The target was the DUF5640 domain-containing protein from Flavobacterium.

Target sequence: MKIKIALTLISIVFLLSFQQKENNSIKGIWTDKTTENATFEIRDKTIYYIDAFATYKYTFKNNIIKIYYSDYTFTGKVSFKNDIMFIKSSDGIIIKYYRFKG

Starting nanobody, numbered sequentially along its chain: QVQLQESGGGLVQAGGSLRLSCAASGYTKTILLMGWYRQAPGKEREFVAAISELGNTNYADSVKGRFTISRDNAKNTVYLQMNSLKPEDTAVYYCAALGPLRSSYAYWGQGTQVTVSS

Co-folded model of the target and the binder:
């Protein structure tokens, strides 16, 4: 009984781990953890800055995000480590973003 | 490195008007949001008004109809026109700016004193 329960629990944990989606999508609500608020929400074609009350168009191709502000286009390289999103700007600055749990 | 410089504070009688300015320097990229906060002695800093680079505005309920925020994007300067001033508006007024990719105001001014006498 002890071995059967342990193997069953291991199988359930393994299956739950396999059901965990690899989230390589940049869409969703993100925080840089500098405040209690989310930093932005990345939608299908737009990024929304919650504290700025402002929405901008973006593109994402080959792990390069471009965000189209009024007089400036930001370009950055997106990478992931586990569930943490990293955006590296062309000047070498890297910012970490975490999924926002509200 | 962004620096914010407030000006225009001072002493004014109740019912009077004052215009604050805040110029941002040292930033070569778009500033997404500029705004004003205030802090009276013994109180927490509170939101007053903000304006996005797209022109969207937001005001605290206590100042709606009396204060007007405006922005000159070419100069990265924000203005706060304060009309019908009350003694309750007495505070240090801080300019704040939010850049791209950040969740919090990354840049704050040193503050300018506004004193409204009865």
């Amino acid at each position: 009984m002890k071995i059967k329960i342990a193997l069953t629990l291991i199988s359930i944990v393994f299956l739950l781990s396999f059901q965990q989606k690899e989230n390589n999508s940049i869409k969703g609500i993100w925080t840089d953890k500098t405040t209690e608020n989310a930093t932005f929400e990345i939608r299908d074609k737009t990024i929304y800055y919650i504290d700025a009350f402002a929405t901008y168009k973006y593109t994402f191709k080959n792990n390069i995000i471009k965000i189209y502000y009024s007089d400036y286009t930001f370009t950055g390289k997106v990478s992931f480590k586990n569930d943490i999103m990293f955006i590296k700007s062309s000047d070498g600055i890297i910012i970490k973003y975490y999924r926002f749990k509200g | 490195q962004v620096q914010l410089q407030e000006s225009g504070g001072g002493l004014v009688q109740a019912g009077g008007s004052l215009r604050l300015s805040c110029a941002a320097s040292g930033y070569t990229k778009t500033i997404l949001l500029m705004g004003w906060y205030r802090q009276a002695p013994g109180k927490e800093r509170e939101f007053v008004a903000a304006i996005s680079e797209l022109g969207n505005t937001n005001y605290a309920d206590s100042v709606k109809g009396r204060f007007t925020i405006s922005r000159d994007n070419a100069k990265n300067t924000v203005y706060l026109q304060m009309n019908s001033l009350k003694p309750e508006d007495t505070a240090v007024y801080y300019c704040a700016a939010l850049g791209p990719l950040r969740s919090s105001y990354a840049y704050w001014g040193q503050g300018t004193q506004v004193t409204v006498s009865s």

All structures and changes in binding were predicted by computation, and none was checked by measurement.

Trial 1 put asparagine in place of the binder's Leu54 and phenylalanine in place of its Asn58, both in CDR2. Put simply, the pair made the binder stick less tightly in the prediction. Leu54 had rested against target Tyr56, and Asn58 against target Phe53. The variant had no reliable pose to explain the loss, and the starting sequence remained the working design.

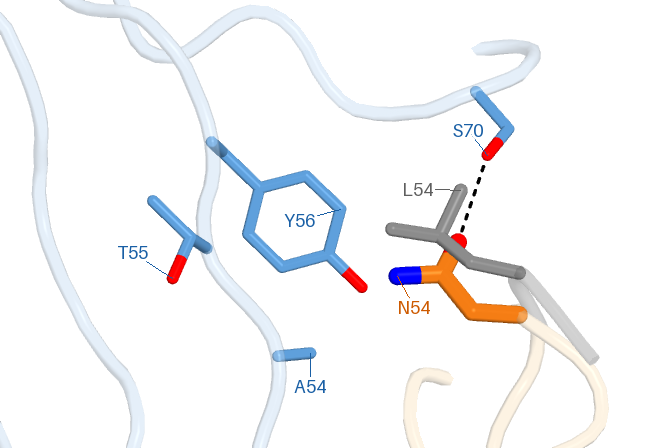
Asparagine in place of Leu54, with the old side chain gray, the new one orange, and target Ala54, Thr55, Tyr56 and Ser70 blue. Dashes in these pictures mark polar contacts in a single prediction; the discussion ignores those that don't recur across predictions.

Trial 2 put glycine in place of Ser52 and arginine in place of both Glu53 and Leu101. With the working design as the baseline, these mutations lowered predicted affinity. Glu53 had hydrogen-bonded to target Tyr56 and Ser70, while Leu101 in CDR3 had packed against target Phe74 and Ile95. Arginine may have suited that greasy patch poorly, but the new contacts were uncertain.

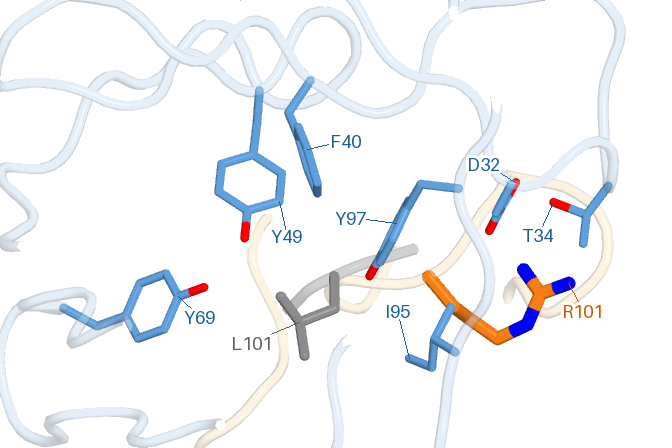
Arginine in place of Leu101, overlaid on the earlier pose near target Tyr49, Ile95 and Tyr97.

Trial 3 put phenylalanine in place of both Glu53 and Asn58. After these mutations, the binder was predicted to hold on more loosely than the working design. No trustworthy pose emerged, although a phenyl ring could not have reproduced the glutamate's hydrogen bonds to target Tyr56 and Ser70.

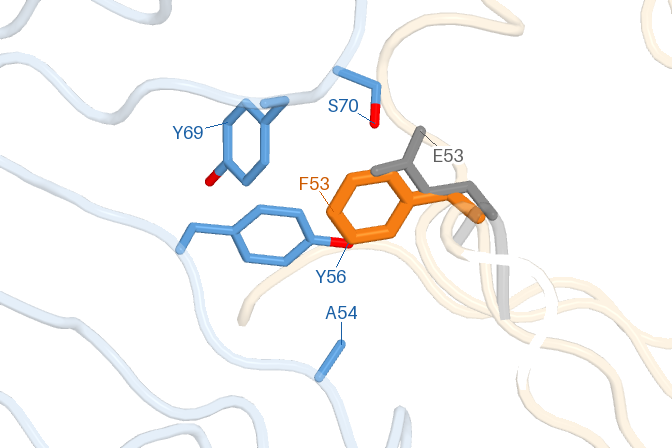
Phenylalanine in place of Glu53, overlaid on the earlier pose near target Tyr56 and Ser70.

Trial 4 put valine in place of Leu98 in CDR3. In short, the binder was predicted to stick about as before. Leu98 had only grazed target Asp51 and Ala52, so shortening it probably cost little, though the new pose was unresolved. The working design kept leucine.

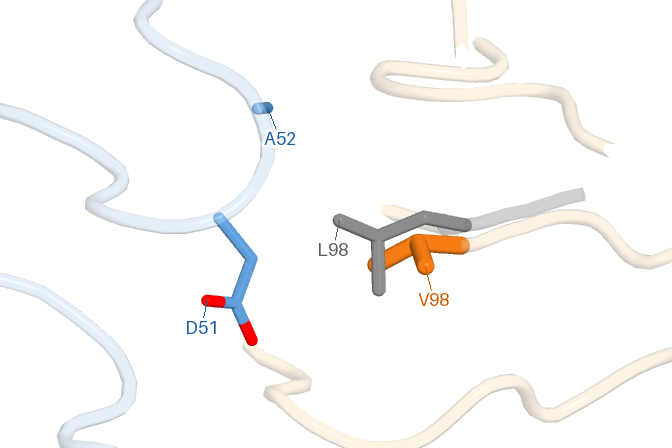
Valine in place of Leu98, beside target Asp51 and Ala52.

Trial 5 put tryptophan in place of Leu32 in CDR1. Relative to the working design, this lowered computed affinity. Leu32 had nestled among target Tyr49, Tyr56 and Tyr69. The indole may have been too bulky for that space, but there was no dependable pose to confirm it.

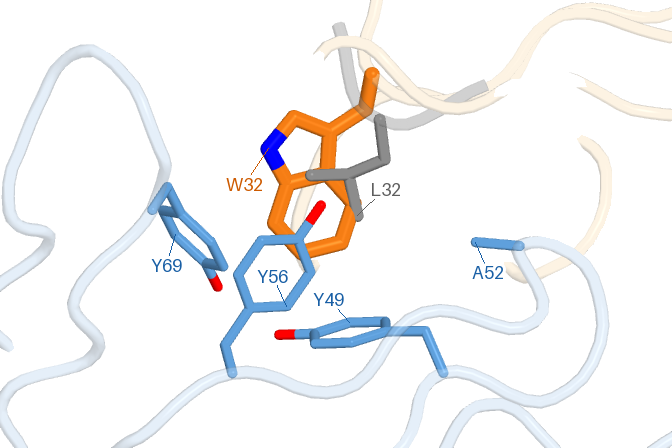
Tryptophan in place of Leu32, among target Tyr49, Ala52, Tyr56 and Tyr69.

Trial 6 put serine in place of both Thr30 and Glu53, and aspartate in place of Ser104. Afterwards, the binder's predicted hold was looser than the working design's. Thr30 had leaned on target Tyr69, Glu53 had bonded to target Tyr56 and Ser70, and Ser104 to target Thr34. The variant could not be placed with confidence, leaving the cause open.

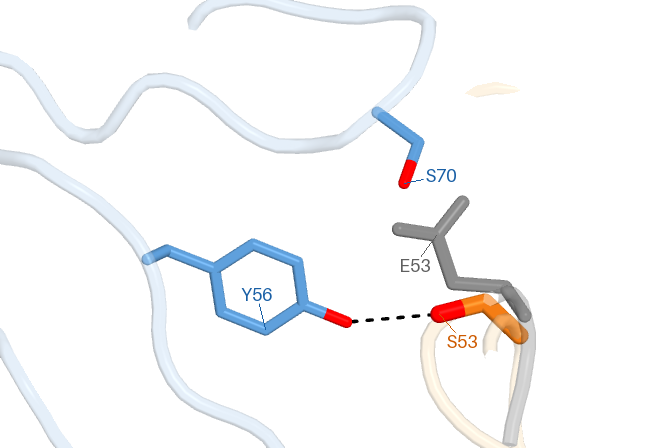
Serine in place of Glu53, near target Tyr56 and Ser70.

Trial 7 put asparagine in place of Ser52 in CDR2. Put simply, it made the modelled binder stick more tightly. Serine had only brushed target Ala52, whereas the longer amide hydrogen-bonded to the backbone of target Ala52 and Phe53 and packed against Phe53. Binder Leu33 and Asn56 also settled against that residue. These gains apparently outweighed the loss of Asn56's bond to the same stretch of backbone and of Ser103's packing against target Thr39. Asn52 was carried forward.

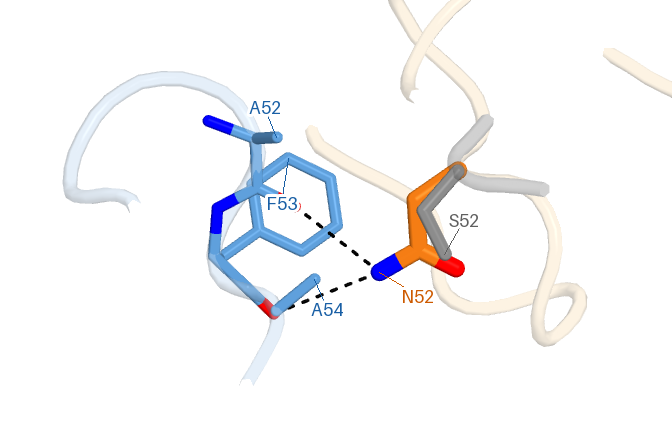
Asparagine in place of Ser52, beside target Ala52, Phe53 and Ala54.

Trial 8 put isoleucine in place of both Leu32 in CDR1 and Pro100 in CDR3. With the working design as the baseline, the pair greatly raised predicted affinity. Ile32 kept target Tyr49 and Tyr69 while trading Tyr56 for Ala52. Proline had packed only against target Tyr69, but Ile100 reached Tyr72 and Phe74 too. Fuller hydrophobic cover of these rings was a plausible cause, though neither mutation was tested alone. Both joined the working design.

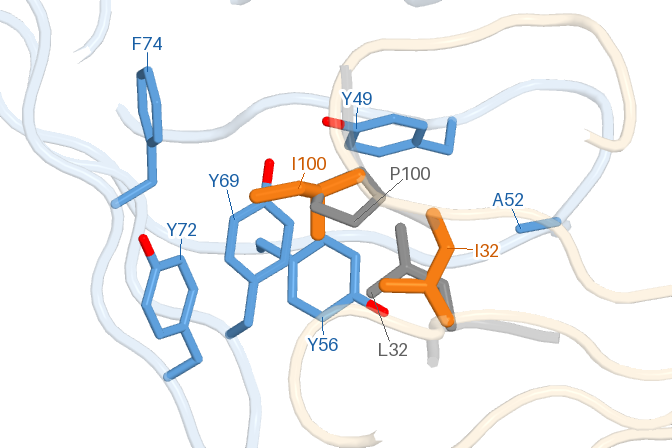
Isoleucine in place of Leu32 and Pro100, with target Tyr49, Ala52, Tyr69, Tyr72 and Phe74.

Trial 9 put arginine in place of Leu98. After this mutation, the binder was predicted to hold on far more loosely than the working design. Where leucine had hardly made contact, arginine formed a salt bridge with target Asp51 and a hydrogen bond to the backbone of target Thr39. A backbone bond to target Tyr49 shifted from Leu101 to Ile100, and Glu53 stopped packing against target Ser70. The contacts did not explain so large a loss; burying a bulky charged group may have cost more than it returned.

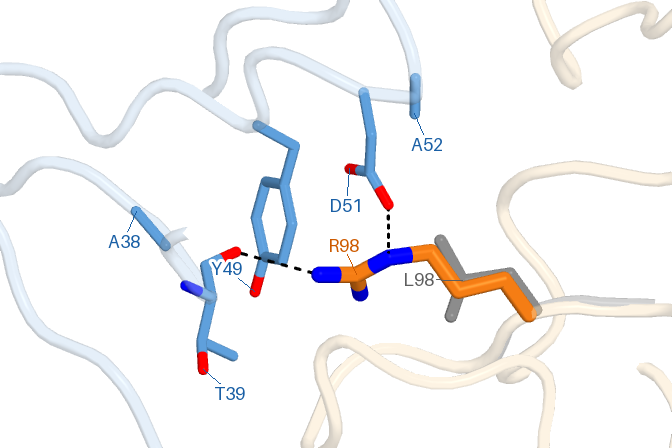
Arginine in place of Leu98, near target Thr39, Tyr49 and Asp51.

Trial 10 put serine in place of Asn52, arginine in place of Leu54 and aspartate in place of Asn58. In plain terms, the binder was expected to stick far less tightly. Ser52 gave up the bonds to the backbone of target Ala52 and Phe53, and binder positions 33, 56 and 58 no longer packed against Phe53. New bonds from Arg54 and Asn56 to the target backbone, at Thr55 and Phe53 respectively, apparently could not compensate.

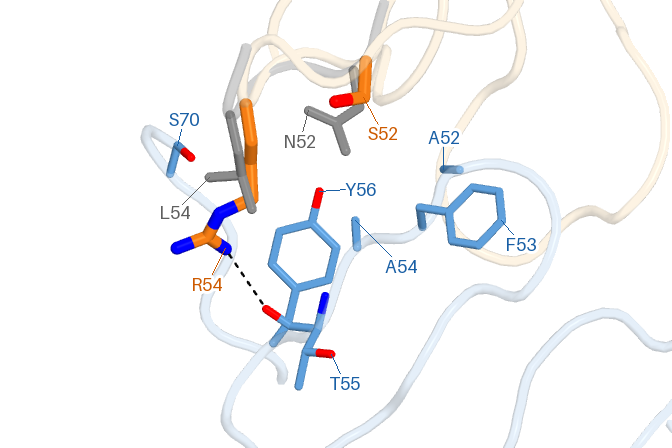
Arginine in place of Leu54 and serine in place of Asn52, along target Ala52 to Tyr56.

Trial 11 put methionine in place of Leu33, tyrosine in place of Glu53 and leucine in place of Arg102. Against the working design, the set sharply lowered computed affinity. Leu33 had packed against target Ala52 and Phe53, Glu53 had bonded to target Tyr56 and Ser70, and Arg102 had lain against target Ile95. With every CDR altered and no reliable pose, the loss could not be traced.

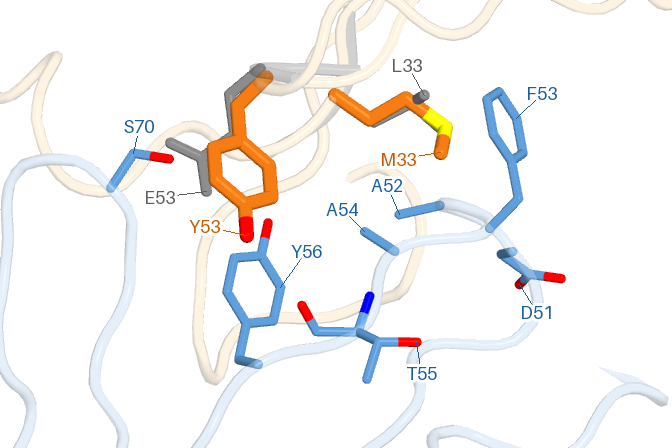
Tyrosine in place of Glu53 and methionine in place of Leu33, overlaid on the earlier pose near target Ala52, Phe53, Tyr56 and Ser70.

Trial 12 put valine in place of Leu33, tyrosine in place of Leu54 and glycine in place of Leu101. After these mutations, the predicted hold was far looser than the working design's. Gly101 lost the packing against target Phe74 and Ile95, and also the backbone hydrogen bonds to target Tyr49 and Tyr97, suggesting that leucine's side chain had held the loop in position. Val33 lost target Phe53. Tyr54 gained packing against target Ala54, Tyr56 and Ser70, evidently too little to make up the difference.

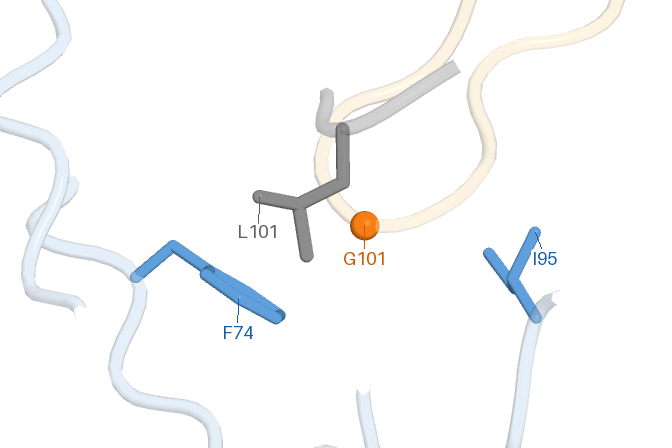
Glycine in place of Leu101 near target Phe74 and Ile95, with the old binder overlaid on the new pose.

Trial 13 put valine in place of Met34, aspartate in place of Glu53 and glycine in place of Ala106. Put simply, the modelled binder stuck more tightly. The shorter Asp53 kept the bond to target Tyr56 and now engaged target Ser70 through bonds involving each partner's backbone, while Leu54 settled against target Ala54 and Tyr56. Positions 34 and 106 had no lasting target contact before or after, but might have influenced loop shape. All three mutations were carried forward.

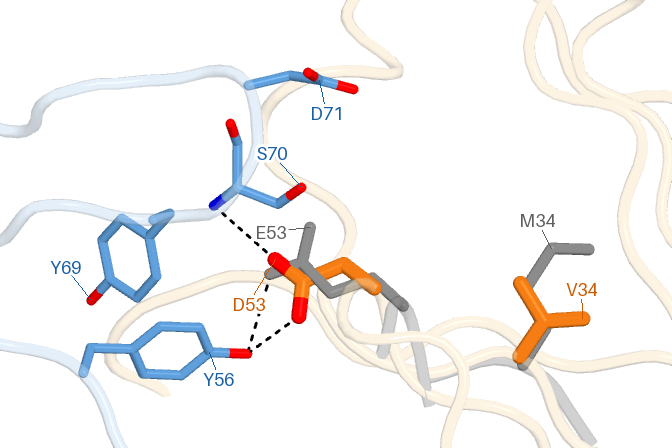
Aspartate in place of Glu53 and valine in place of Met34, with target Tyr56 and Ser70.

Trial 14 put arginine in place of Lys29, glutamine in place of Leu98 and proline in place of Ile100. With the working design as the baseline, predicted affinity fell steeply. Arg29 gained packing against target Asp71, and Gln98 stayed marginal. Pro100 kept target Tyr69 but lost Tyr72 and Phe74, and Ser104 lost its bond to target Thr34. Together with trial 8, this suggested that covering those rings mattered.

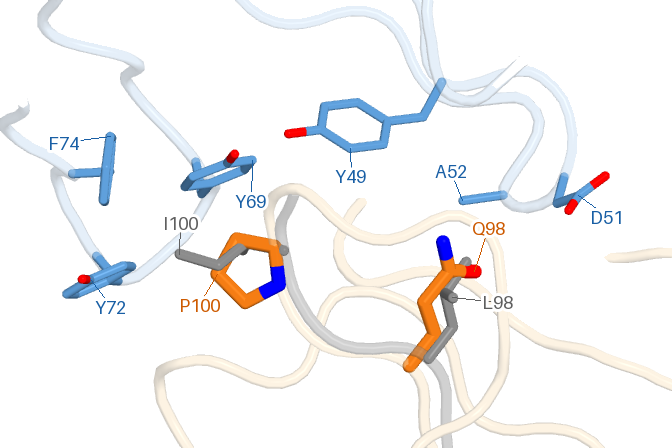
Proline in place of Ile100 and glutamine in place of Leu98, with target Asp51, Tyr69, Tyr72 and Phe74.

Trial 15 put isoleucine in place of Leu33, alanine in place of Thr57 and methionine in place of Leu98. Afterwards, the binder was predicted to hold on more loosely than the working design. Ile33 still met target Ala52 and Phe53, and the other two positions remained peripheral. Asp53 lost its bond to the backbone of target Ser70, while Ser103 traded its bond to the backbone of target Thr39 for bonds to Thr34 and Thr35. These shifts offered no clear explanation.

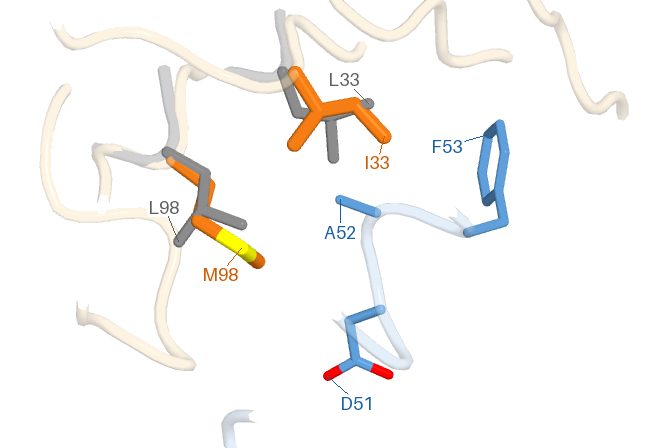
Isoleucine in place of Leu33 and methionine in place of Leu98, near target Asp51, Ala52 and Phe53.

Trial 16 put serine in place of Asp53 and asparagine in place of Ser103 in CDR3. In short, the binder was expected to stick far less tightly. Ser53 still bonded to target Tyr56 but let go of Ser70. Asn103 still bonded to the side chain of target Thr39, but lost that residue's backbone, the bonds to target Asp32 and the packing against Thr35. The amide may have been too large for this polar niche.

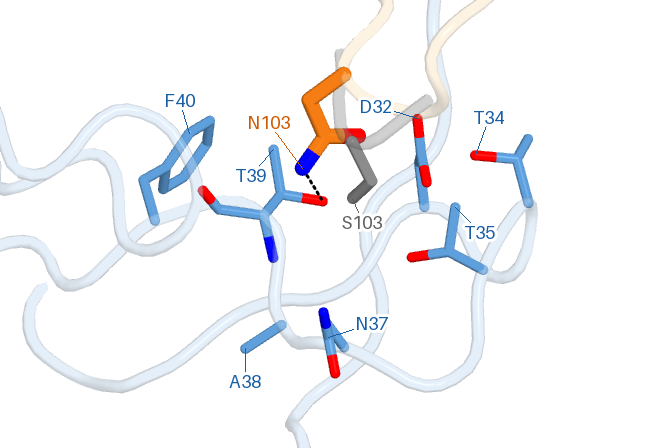
Asparagine in place of Ser103, among target Asp32, Thr35 and Thr39.

Trial 17 put glutamate in place of Asp53 and methionine in place of Leu54. Compared with the working design, the pair kept predicted affinity near baseline. Glu53 hydrogen-bonded to target Tyr56 and Ser70, and Met54 kept target Tyr56 while losing Ala54. Either acid seemed acceptable, which cautioned against crediting trial 13 to aspartate alone. Neither mutation was kept.

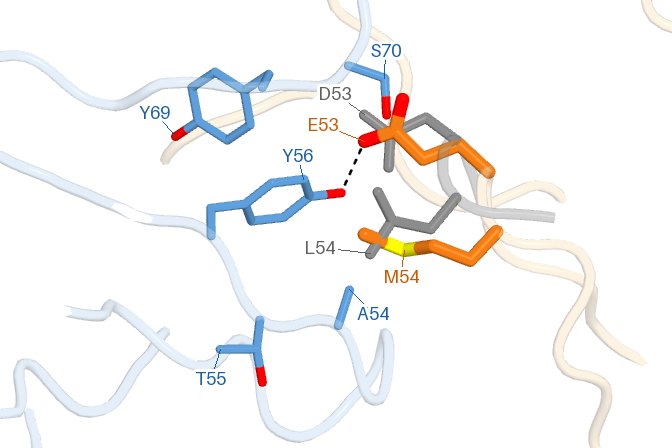
Glutamate in place of Asp53 and methionine in place of Leu54, near target Ala54, Tyr56 and Ser70.

Trial 18 put serine in place of Leu54 and aspartate in place of Ser103. After these mutations, the computed hold was far looser than the working design's. Ser54 lost the packing against target Ala54 and Tyr56. Asp103 bonded to target Thr35 but set a negative charge beside target Asp32, probably turning a hydrogen-bond partner into a source of repulsion.

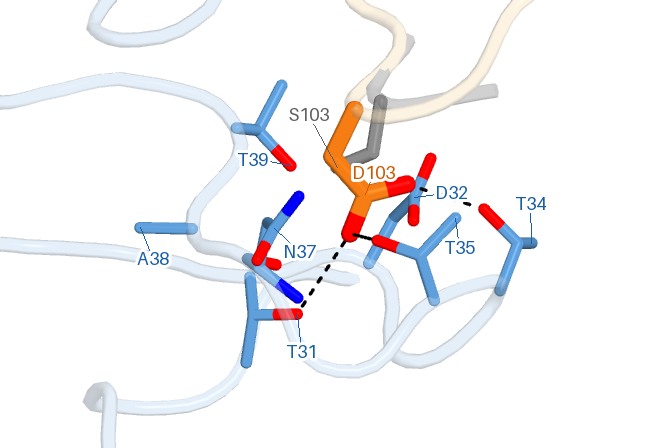
Aspartate in place of Ser103, among target Asp32, Thr35, Asn37 and Thr39.

Trial 19 put methionine in place of Asn52, leucine in place of Ser103 and tyrosine in place of Ser104. Put simply, the binder was predicted to stick far less tightly. The old side chains had all made hydrogen bonds: Asn52 to the target backbone, and the serines to target Asp32, Thr34 and Thr39. Bulkier, less polar replacements probably disrupted these, although the new pose was uncertain.

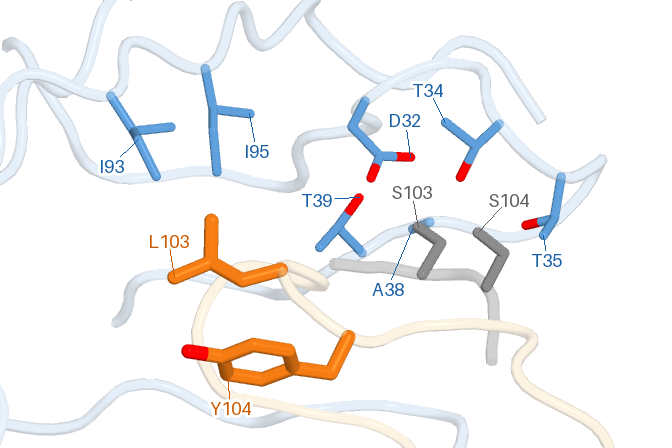
Leucine in place of Ser103 and tyrosine in place of Ser104, overlaid on the earlier pose near target Asp32, Thr34 and Thr39.

The best design overall came from trial 13 and carried Ile32, Val34, Asn52, Asp53, Ile100 and Gly106. It was predicted to bind far more tightly than the starting nanobody, and its interface was modelled with confidence.

Final sequence: QVQLQESGGGLVQAGGSLRLSCAASGYTKTIILVGWYRQAPGKEREFVAAINDLGNTNYADSVKGRFTISRDNAKNTVYLQMNSLKPEDTAVYYCAALGILRSSYGYWGQGTQVTVSS

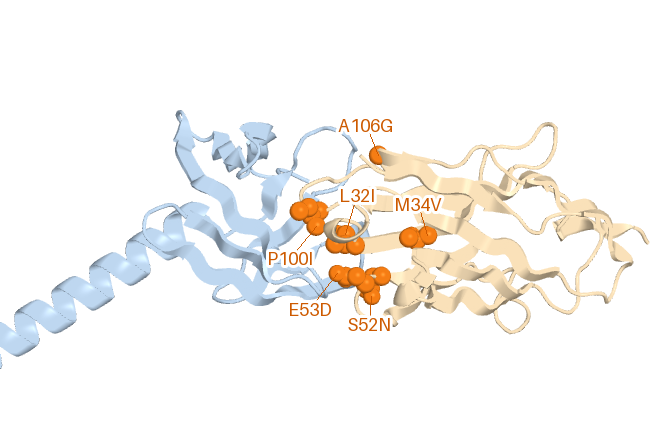
The final complex, with the target pale blue, the binder pale orange, and side chains that differ from the start as orange spheres.

The predictions favored a binder that covered the target's aromatic surface with medium-sized aliphatic side chains: Ile32 against target Tyr49 and Tyr69, Ile100 across target Tyr69, Tyr72 and Phe74, and Leu101 against target Phe74 and Ile95. In CDR2 they favored asparagine at 52 to bond to the target backbone, an acid at 53 for target Tyr56 and Ser70, and a hydrophobic residue at 54, with Leu33, Asn56 and Asn58 gathered around target Phe53. Small hydroxyl side chains at binder positions 103 and 104 suited the polar patch of target Asp32, Thr34 and Thr39.

The predictions disfavored tryptophan at binder position 32 and arginine at 98, despite its salt bridge. On the less certain evidence of combined mutations, they also disfavored losing the acid at 53, proline at 100, glycine or arginine at 101, and a larger or negatively charged side chain at 103.